The starting design is a 65-residue, three-helix minibinder modelled against a bacterial SRPBCC domain-containing protein. It lays its first and third helices across a largely hydrophobic patch of the target, with the second mostly set back.

Target sequence: MTAPIQATTTRTTFRMSTAVSAEIAAPPAAVWALLTDVAAQRRWNSTLTNIDGEIAAGGTVSLVAVASPGRTFKLKVSDVVAGEQMAWSDGFAPMFRGVRTFRLTALPAGGTRFAMDEVFAGLMLPMIAGSLPDFVPIFEAYAADLKRAAETGV

Starting binder sequence: DKEVEKLSAKILAYAIEYVAKFLGGEDGKEPLKKLKKAFKEYKEKFPDSNPDMINFSDFFLDFLQ

Computed backbone of the complex, before any changes:
Amino acid sequence: MTAPIQATTTRTTFRMSTAVSAEIAAPPAAVWALLTDVAAQRRWNSTLTNIDGEIAAGGTVSLVAVASPGRTFKLKVSDVVAGEQMAWSDGFAPMFRGVRTFRLTALPAGGTRFAMDEVFAGLMLPMIAGSLPDFVPIFEAYAADLKRAAETGV
Amino acid sequence: DKEVEKLSAKILAYAIEYVAKFLGGEDGKEPLKKLKKAFKEYKEKFPDSNPDMINFSDFFLDFLQ
Repeated sequence: MTAPIQATTTRTTFRMSTAVSAEIAAPPAAVWALLTDVAAQRRWNSTLTNIDGEIAAGGTVSLVAVASPGRTFKLKVSDVVAGEQMAWSDGFAPMFRGVRTFRLTALPAGGTRFAMDEVFAGLMLPMIAGSLPDFVPIFEAYAADLKRAAETGV
Repeated sequence: DKEVEKLSAKILAYAIEYVAKFLGGEDGKEPLKKLKKAFKEYKEKFPDSNPDMINFSDFFLDFLQ
């Protein structure tokens, strides 16, 4: 599993999405455990200064991103299918809402395809987008960090 | 509740006007002022009605500082 990890952003006036995928040489359950353990997230995830809360159905996650050091994001966890998918969301449609979706798919050889995307949408996106960081390198680092953690067992 | 609905409709209308001016390269100070005032009123009168709206209003008011 040697394909480069590349993220892409697409944007229209009221919608912006960034997506990344990576193949990870570890089973989905191992990748899922790293994704859903806030203590592990604090260790492996270089894109966060901190993360707390419950990464489970109906839970709330509080995090501070390296790219946004003065702001704590409180995210609702939903759409959870253990070992397969979940979503983290914040904001208020129709004004401005972000939804981050995680997907894991088992590969025939026992590895995992990890996919993560985030969609920002709403009326206020044109005014907010200029203040948002470039999510491409952030998503690439996120996926690379998770891959490294899952493949090295740390 | 009709009072919540009326204030919510004002917020949407001011937001639309503000964004239209922003996208048109025009001065949006007046609709923005009305929008800020409406968000503050919503928080004061209906703090428990819509937690997502309240959280967004806090973000938005802070973002504009």

All structures here are computed, and each verdict reflects a prediction about the interface, not a measured affinity.

On binder helix 1, A15 meets target M95, V19 meets L123 and M127, Y18 and F22 rest against M127, and L23 reaches T13, F14 and P126. On helix 3, D52 forms a salt bridge with target K76 and joins M53 and F56 around F92. Further along, F59 lies against target R71 and I128, F60 against M124, and F63 against M127, I128 and S131. Each step alters the template, meaning the best design so far, and is judged against it. Substitutions always refer to the binder.

The first step, M53L/F63I, is predicted to be advantageous. L53 keeps methionine's contact with target F92, while the smaller I63 retains I128 and S131 but gives up M127. Nearby, binder F56 leaves F92, both F56 and F60 gain target I128, and F59 gains F73. Removing a bulky ring may let helix 3 settle more closely around I128, although neither substitution is tested alone. This variant becomes the template.

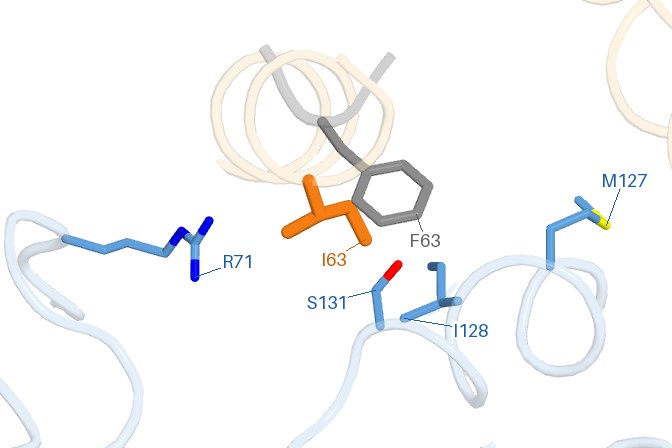
F63I beside target R71, M127, I128 and S131, with the old side chain in gray, the new one in orange and target residues in blue. Each close-up shows one of several predicted models, with close polar atoms joined by dashes; the text counts only contacts that most of the models share.

F39M, in helix 2, is predicted to be tolerated, with no clear change. Phenylalanine and methionine both only graze target M95, so this peripheral site seems to accept either hydrophobic shape. The template keeps F39.

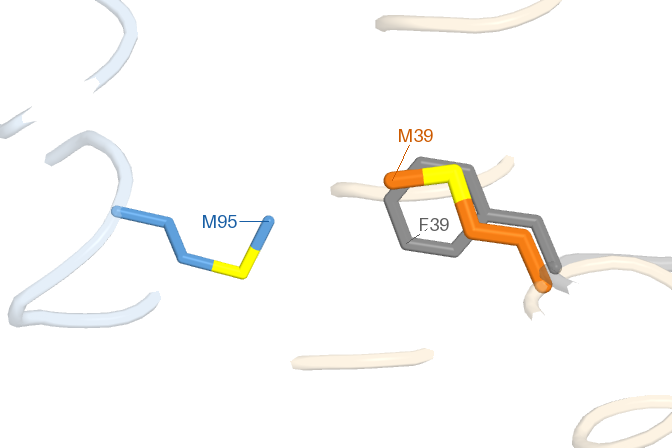
F39M near target M95.

For I11Q/D52L, the predicted effect is strongly negative, and the binder can no longer be placed reliably. In the template, I11 of helix 1 lies against target M95, a nonpolar partner less suited to glutamine. Leucine at 52 cannot replace the charge pairing of aspartate with target K76. Either loss could be responsible, and neither substitution is kept.

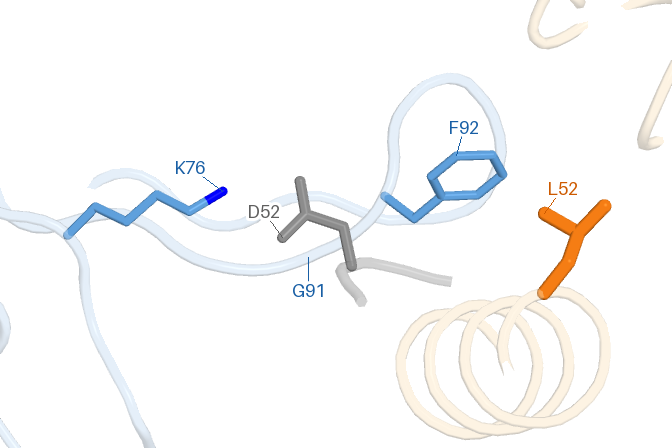
D52L overlaid on the template's pose, with target K76, G91 and F92.

L53N/L64Y is predicted to be severely damaging and yields no dependable binding mode. Asparagine puts a polar amide where leucine covered the ring of target F92. Tyrosine adds bulk at the end of helix 3, where L64 only brushed target M127 and S131. The lost hydrophobic cover is a plausible cause, but the two effects cannot be separated.

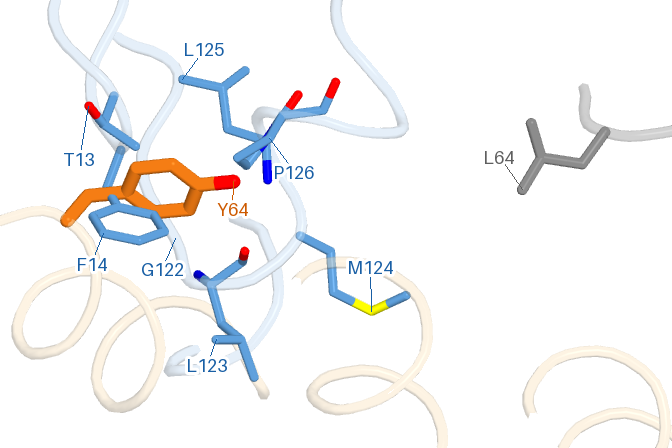
L64Y overlaid on the template's pose, with target T13, F14 and the stretch from G122 to P126.

With L53R/F59Y, the predicted effect is again strongly negative, and the binder's position is uncertain. Arginine brings a positive charge to the site facing target F92. F59 normally sits among target R71, F73, F96 and I128, where an added hydroxyl may lack room or a hydrogen-bonding partner. Both changes add polarity to mostly nonpolar contacts, and the template stands.

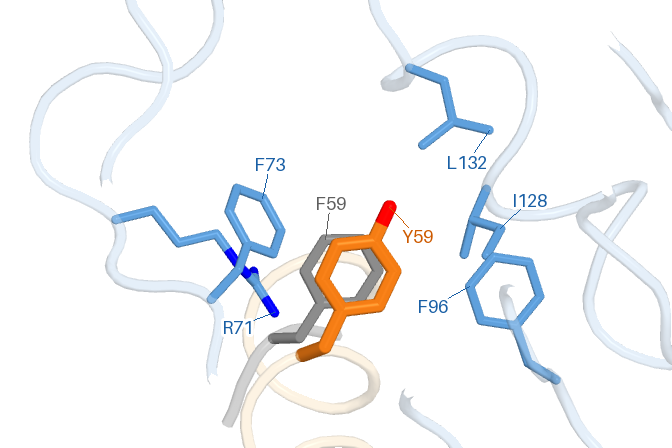
F59Y with target R71, F73, F96, I128 and L132.

The combination D1N/E17A/Y18L/L64K is predicted to be advantageous. Positions 1 and 17 have no persistent contact with the target before or after, and L18 preserves tyrosine's contact with target M127. The clearest difference is at 64, where lysine lies along M127 and hydrogen-bonds to its backbone. Lysine suits such an edge because its hydrocarbon stem can cover a nonpolar neighbour while its tip remains polar. Binder F39 also engages target M95, while V19 loses M127. The new bond may contribute, but the gain belongs to the whole set, which is carried forward.

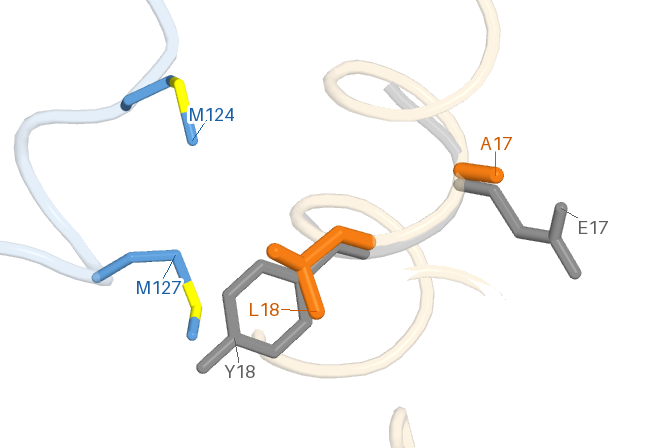
Y18L and E17A, with target M124 and M127.

I16V/D52N/I63M/K64A has a negative predicted effect. The hydrophobic contacts largely survive: V16 engages target L123, which isoleucine only skimmed, and M63 keeps I128 and S131, although binder F59 loses F96. N52 stays against target F92 but forfeits the salt bridge to K76, and A64 loses both the hydrogen bond and the side-chain contact with M127. The decline is consistent with these polar links mattering, though neither is isolated. The template is retained.

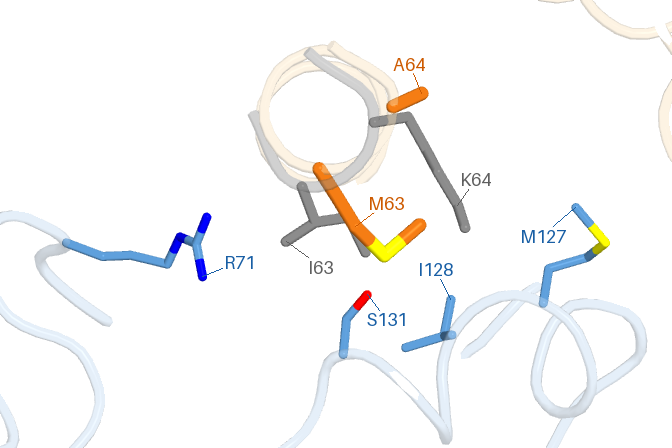
I63M and K64A, with target R71, M127, I128 and S131.

On its own, F60Y is predicted to be severely damaging, leaving no trustworthy model of the complex. F60 of helix 3 presses against target M124 and I128, and tyrosine differs from it only by a hydroxyl. The likely inference is that this snug, nonpolar site cannot accommodate the extra polar group. Phenylalanine stays.

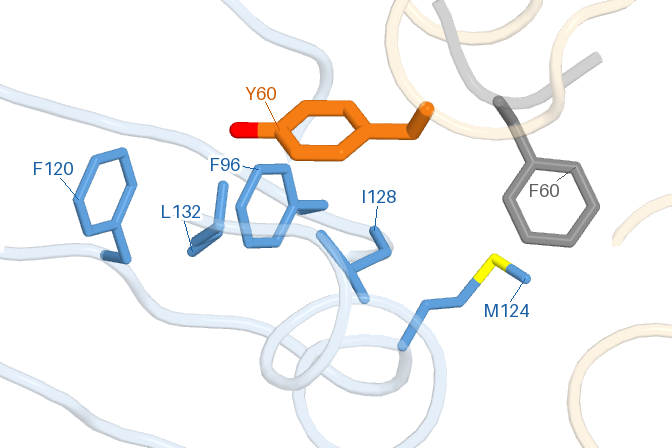
F60Y overlaid on the template's pose, with target F96, F120, M124, I128 and L132.

The predicted effect of L23I/L35M/D52S/F56M is strongly negative, with no reliable placement of the binder. In the template, L23 meets target T13, F14 and P126, while L35 makes only glancing contact with M124. Serine at 52 removes the charge facing target K76, and methionine at 56 replaces a rigid ring that spans target M95, F96, M124 and I128. These latter two changes look the most disruptive, but blame cannot be apportioned, and the set is discarded.

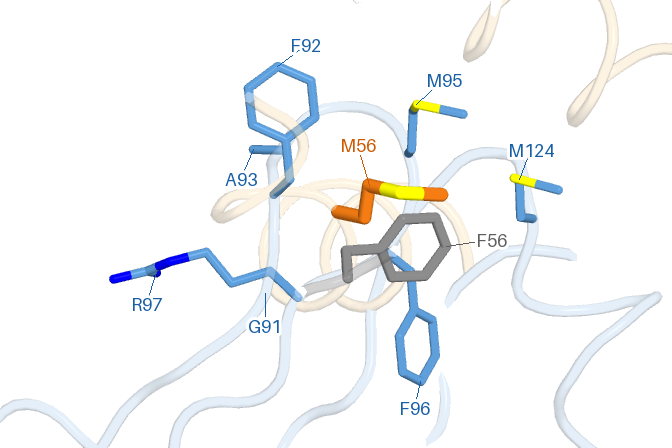
F56M overlaid on the template's pose, with target G91 through R97 and M124.

K6R/K37S is predicted to be advantageous and becomes the template. Neither position, in helices 1 and 2 respectively, holds a lasting contact with the target before or after the change. The contacts therefore do not explain the gain.

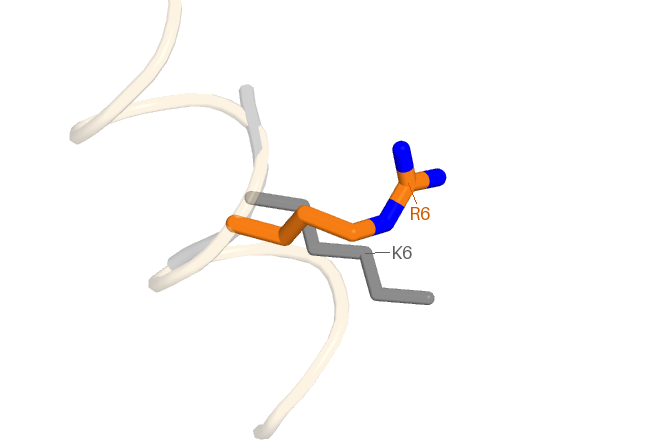
K6R, with no target residue close enough to be drawn.

For L18I/V19A/F22Y/F60S, the prediction is one of severe damage, and no convincing pose emerges. L18 and F22 normally flank target M127, with F22 also on P126, while V19 meets L123 and M124. The substitutions alter the branching at 18, shorten 19 and add a hydroxyl at 22. Serine at 60 also removes the ring lying against target M124 and I128. Hydrophobic packing probably suffers on both helices at once, and none of these changes is adopted.

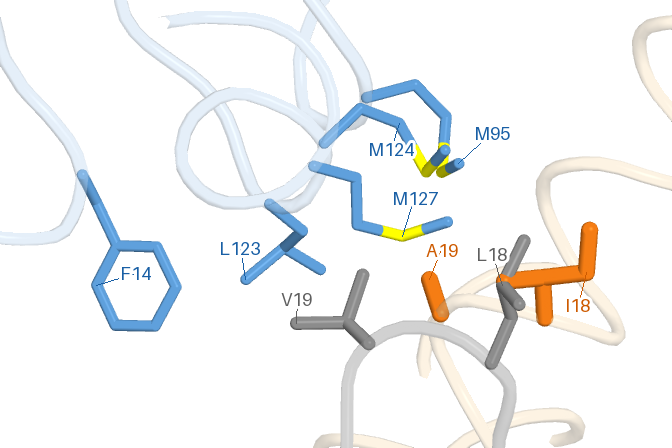
V19A and L18I, with target F14, M95, L123, M124 and M127.

The single substitution K40L has a strongly negative predicted effect, leaving the binding mode unresolved. K40 lies in helix 2 and makes no sustained contact with the target, so the interface offers no explanation. An effect on the binder's own fold is possible but unproven. Lysine is kept.

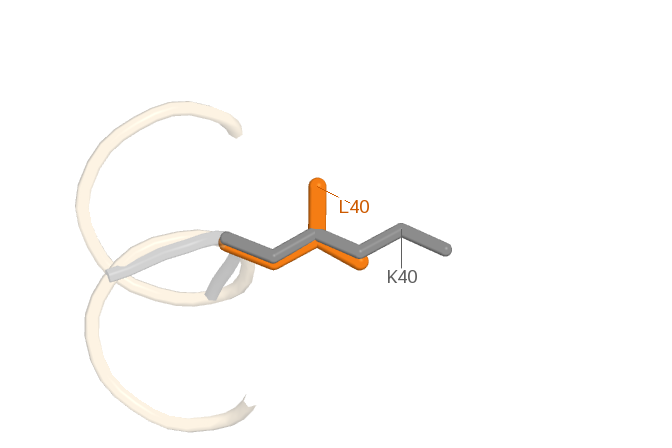
K40L overlaid on the template's pose, with no target residue close enough to be drawn.

V19I/L23T/L53A/F60I is predicted to be highly damaging, and the binder again lacks a dependable position. Isoleucine adds bulk at 19, beside target L123 and M124. The other substitutions shrink the side chains that meet target T13 and P126 (position 23), F92 (position 53), and M124 and I128 (position 60). Thinner hydrophobic cover across the patch is a reasonable explanation, and the template is unchanged.

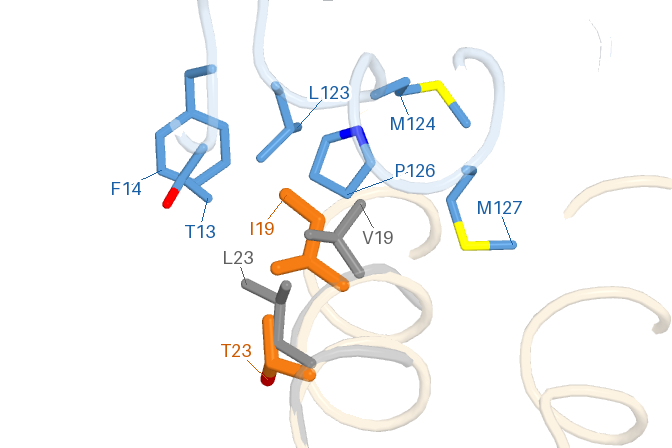
V19I and L23T overlaid on the template's pose, with target T13, F14, L123, M124, P126 and M127.

K10L is predicted to be tolerated, with essentially no effect, and is not carried forward. Neither side chain at this helix 1 position engages the target consistently. The contrast with K40L shows that the same exchange can fare very differently at two sites outside the interface.

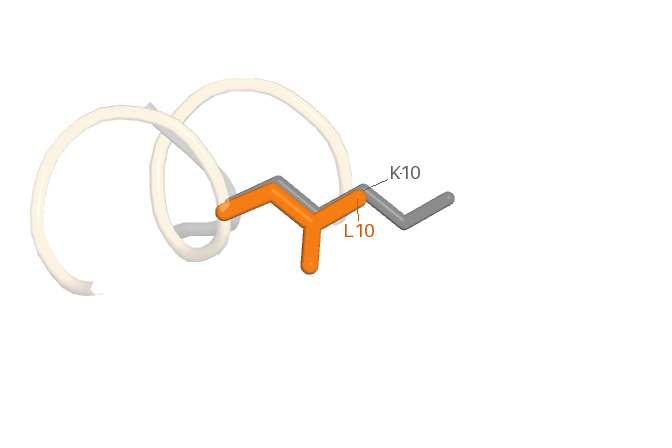
K10L, with no target residue close enough to be drawn.

For V19I/F56L, the predicted effect is strongly negative, and the binder shifts on the target. I19 extends its reach from target L123 and M124 to M95 and M127, whereas L56 keeps F96 but loses M95, M124 and I128. Binder F22 gains target T13 and F14, and P51 gains K74, but I11 loses M95, I16 loses L123 and L23 loses T13. A larger residue at 19 and a smaller one at 56 may together tilt the helices, so new contacts need not mean a better fit. The pair is rejected.

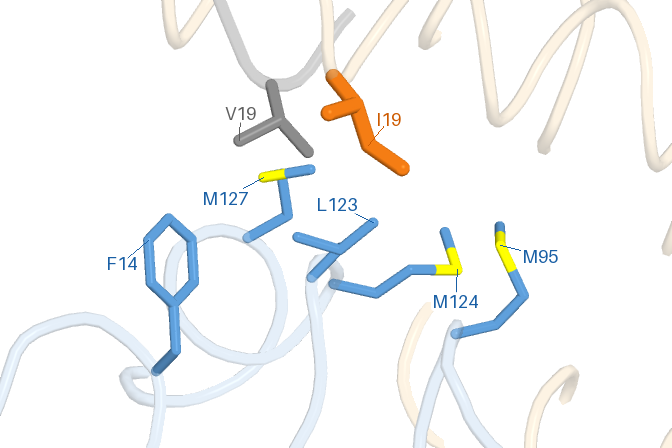
V19I with target F14, M95, L123, M124 and M127.

L32F has a positive predicted effect and is adopted. Neither leucine nor phenylalanine at this helix 2 position keeps in contact with the target, but binder F60 gains target M127. The larger ring may adjust the packing within the bundle and so reposition helix 3, an indirect explanation that remains an inference.

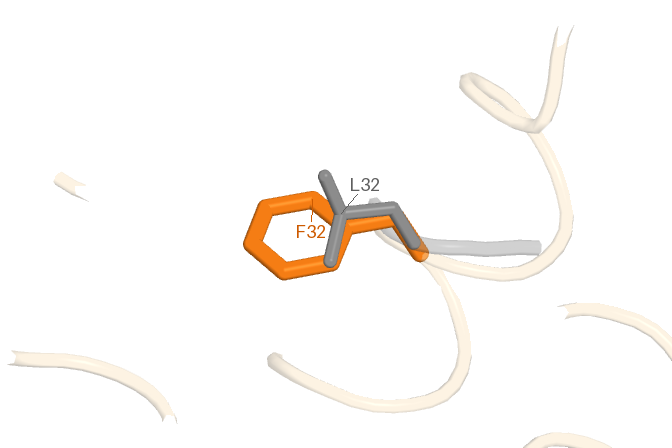
L32F, with no target residue close enough to be drawn.

This variant, carrying D1N/K6R/E17A/Y18L/L32F/K37S/M53L/F63I/L64K, is the best overall. Its interface is modelled with confidence and is predicted to be far better than that of the starting design.

Final binder sequence: NKEVERLSAKILAYAIALVAKFLGGEDGKEPFKKLKSAFKEYKEKFPDSNPDLINFSDFFLDIKQ

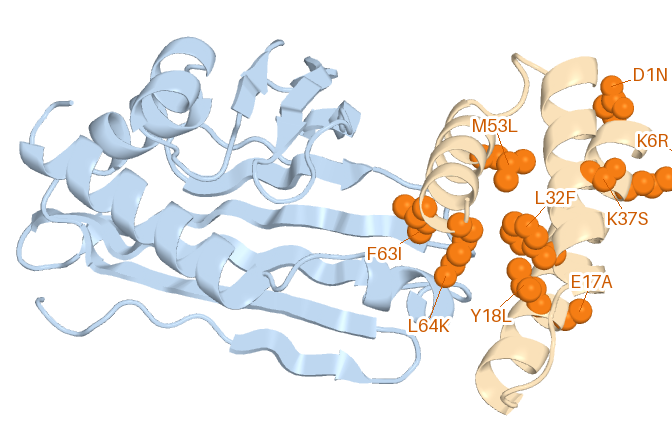
The final complex, with the target in pale blue, the binder in pale orange and side chains that differ from the start as orange spheres.

Against this target, the predictions favor a continuous hydrophobic face built from two helices. On binder helix 3, phenylalanines at 56, 59 and 60 surround target I128 and extend to M95, F96 and M124, with leucine at 53 against F92 and isoleucine at 63 against I128 and S131. On helix 1, nonpolar I11, A15, I16, L18, V19, F22 and L23 cover target M95 and the stretch from L123 to M127. Polar links border this face in the best model: binder D52 pairs with target K76, D62 pairs with R71, and K64 bonds to the backbone of M127.

The predictions disfavor a hydroxyl on binder F60 and leucine at 40, each damaging on its own. On evidence from combined substitutions only, they also argue against shrinking F56 or F60, making position 53 polar or small, resizing V19, and removing the charge at 52 or the lysine at 64. Positions 10 and 39 allow some latitude, while the results at 32, 40 and the 6/37 pair show that residues away from the interface can still change the prediction.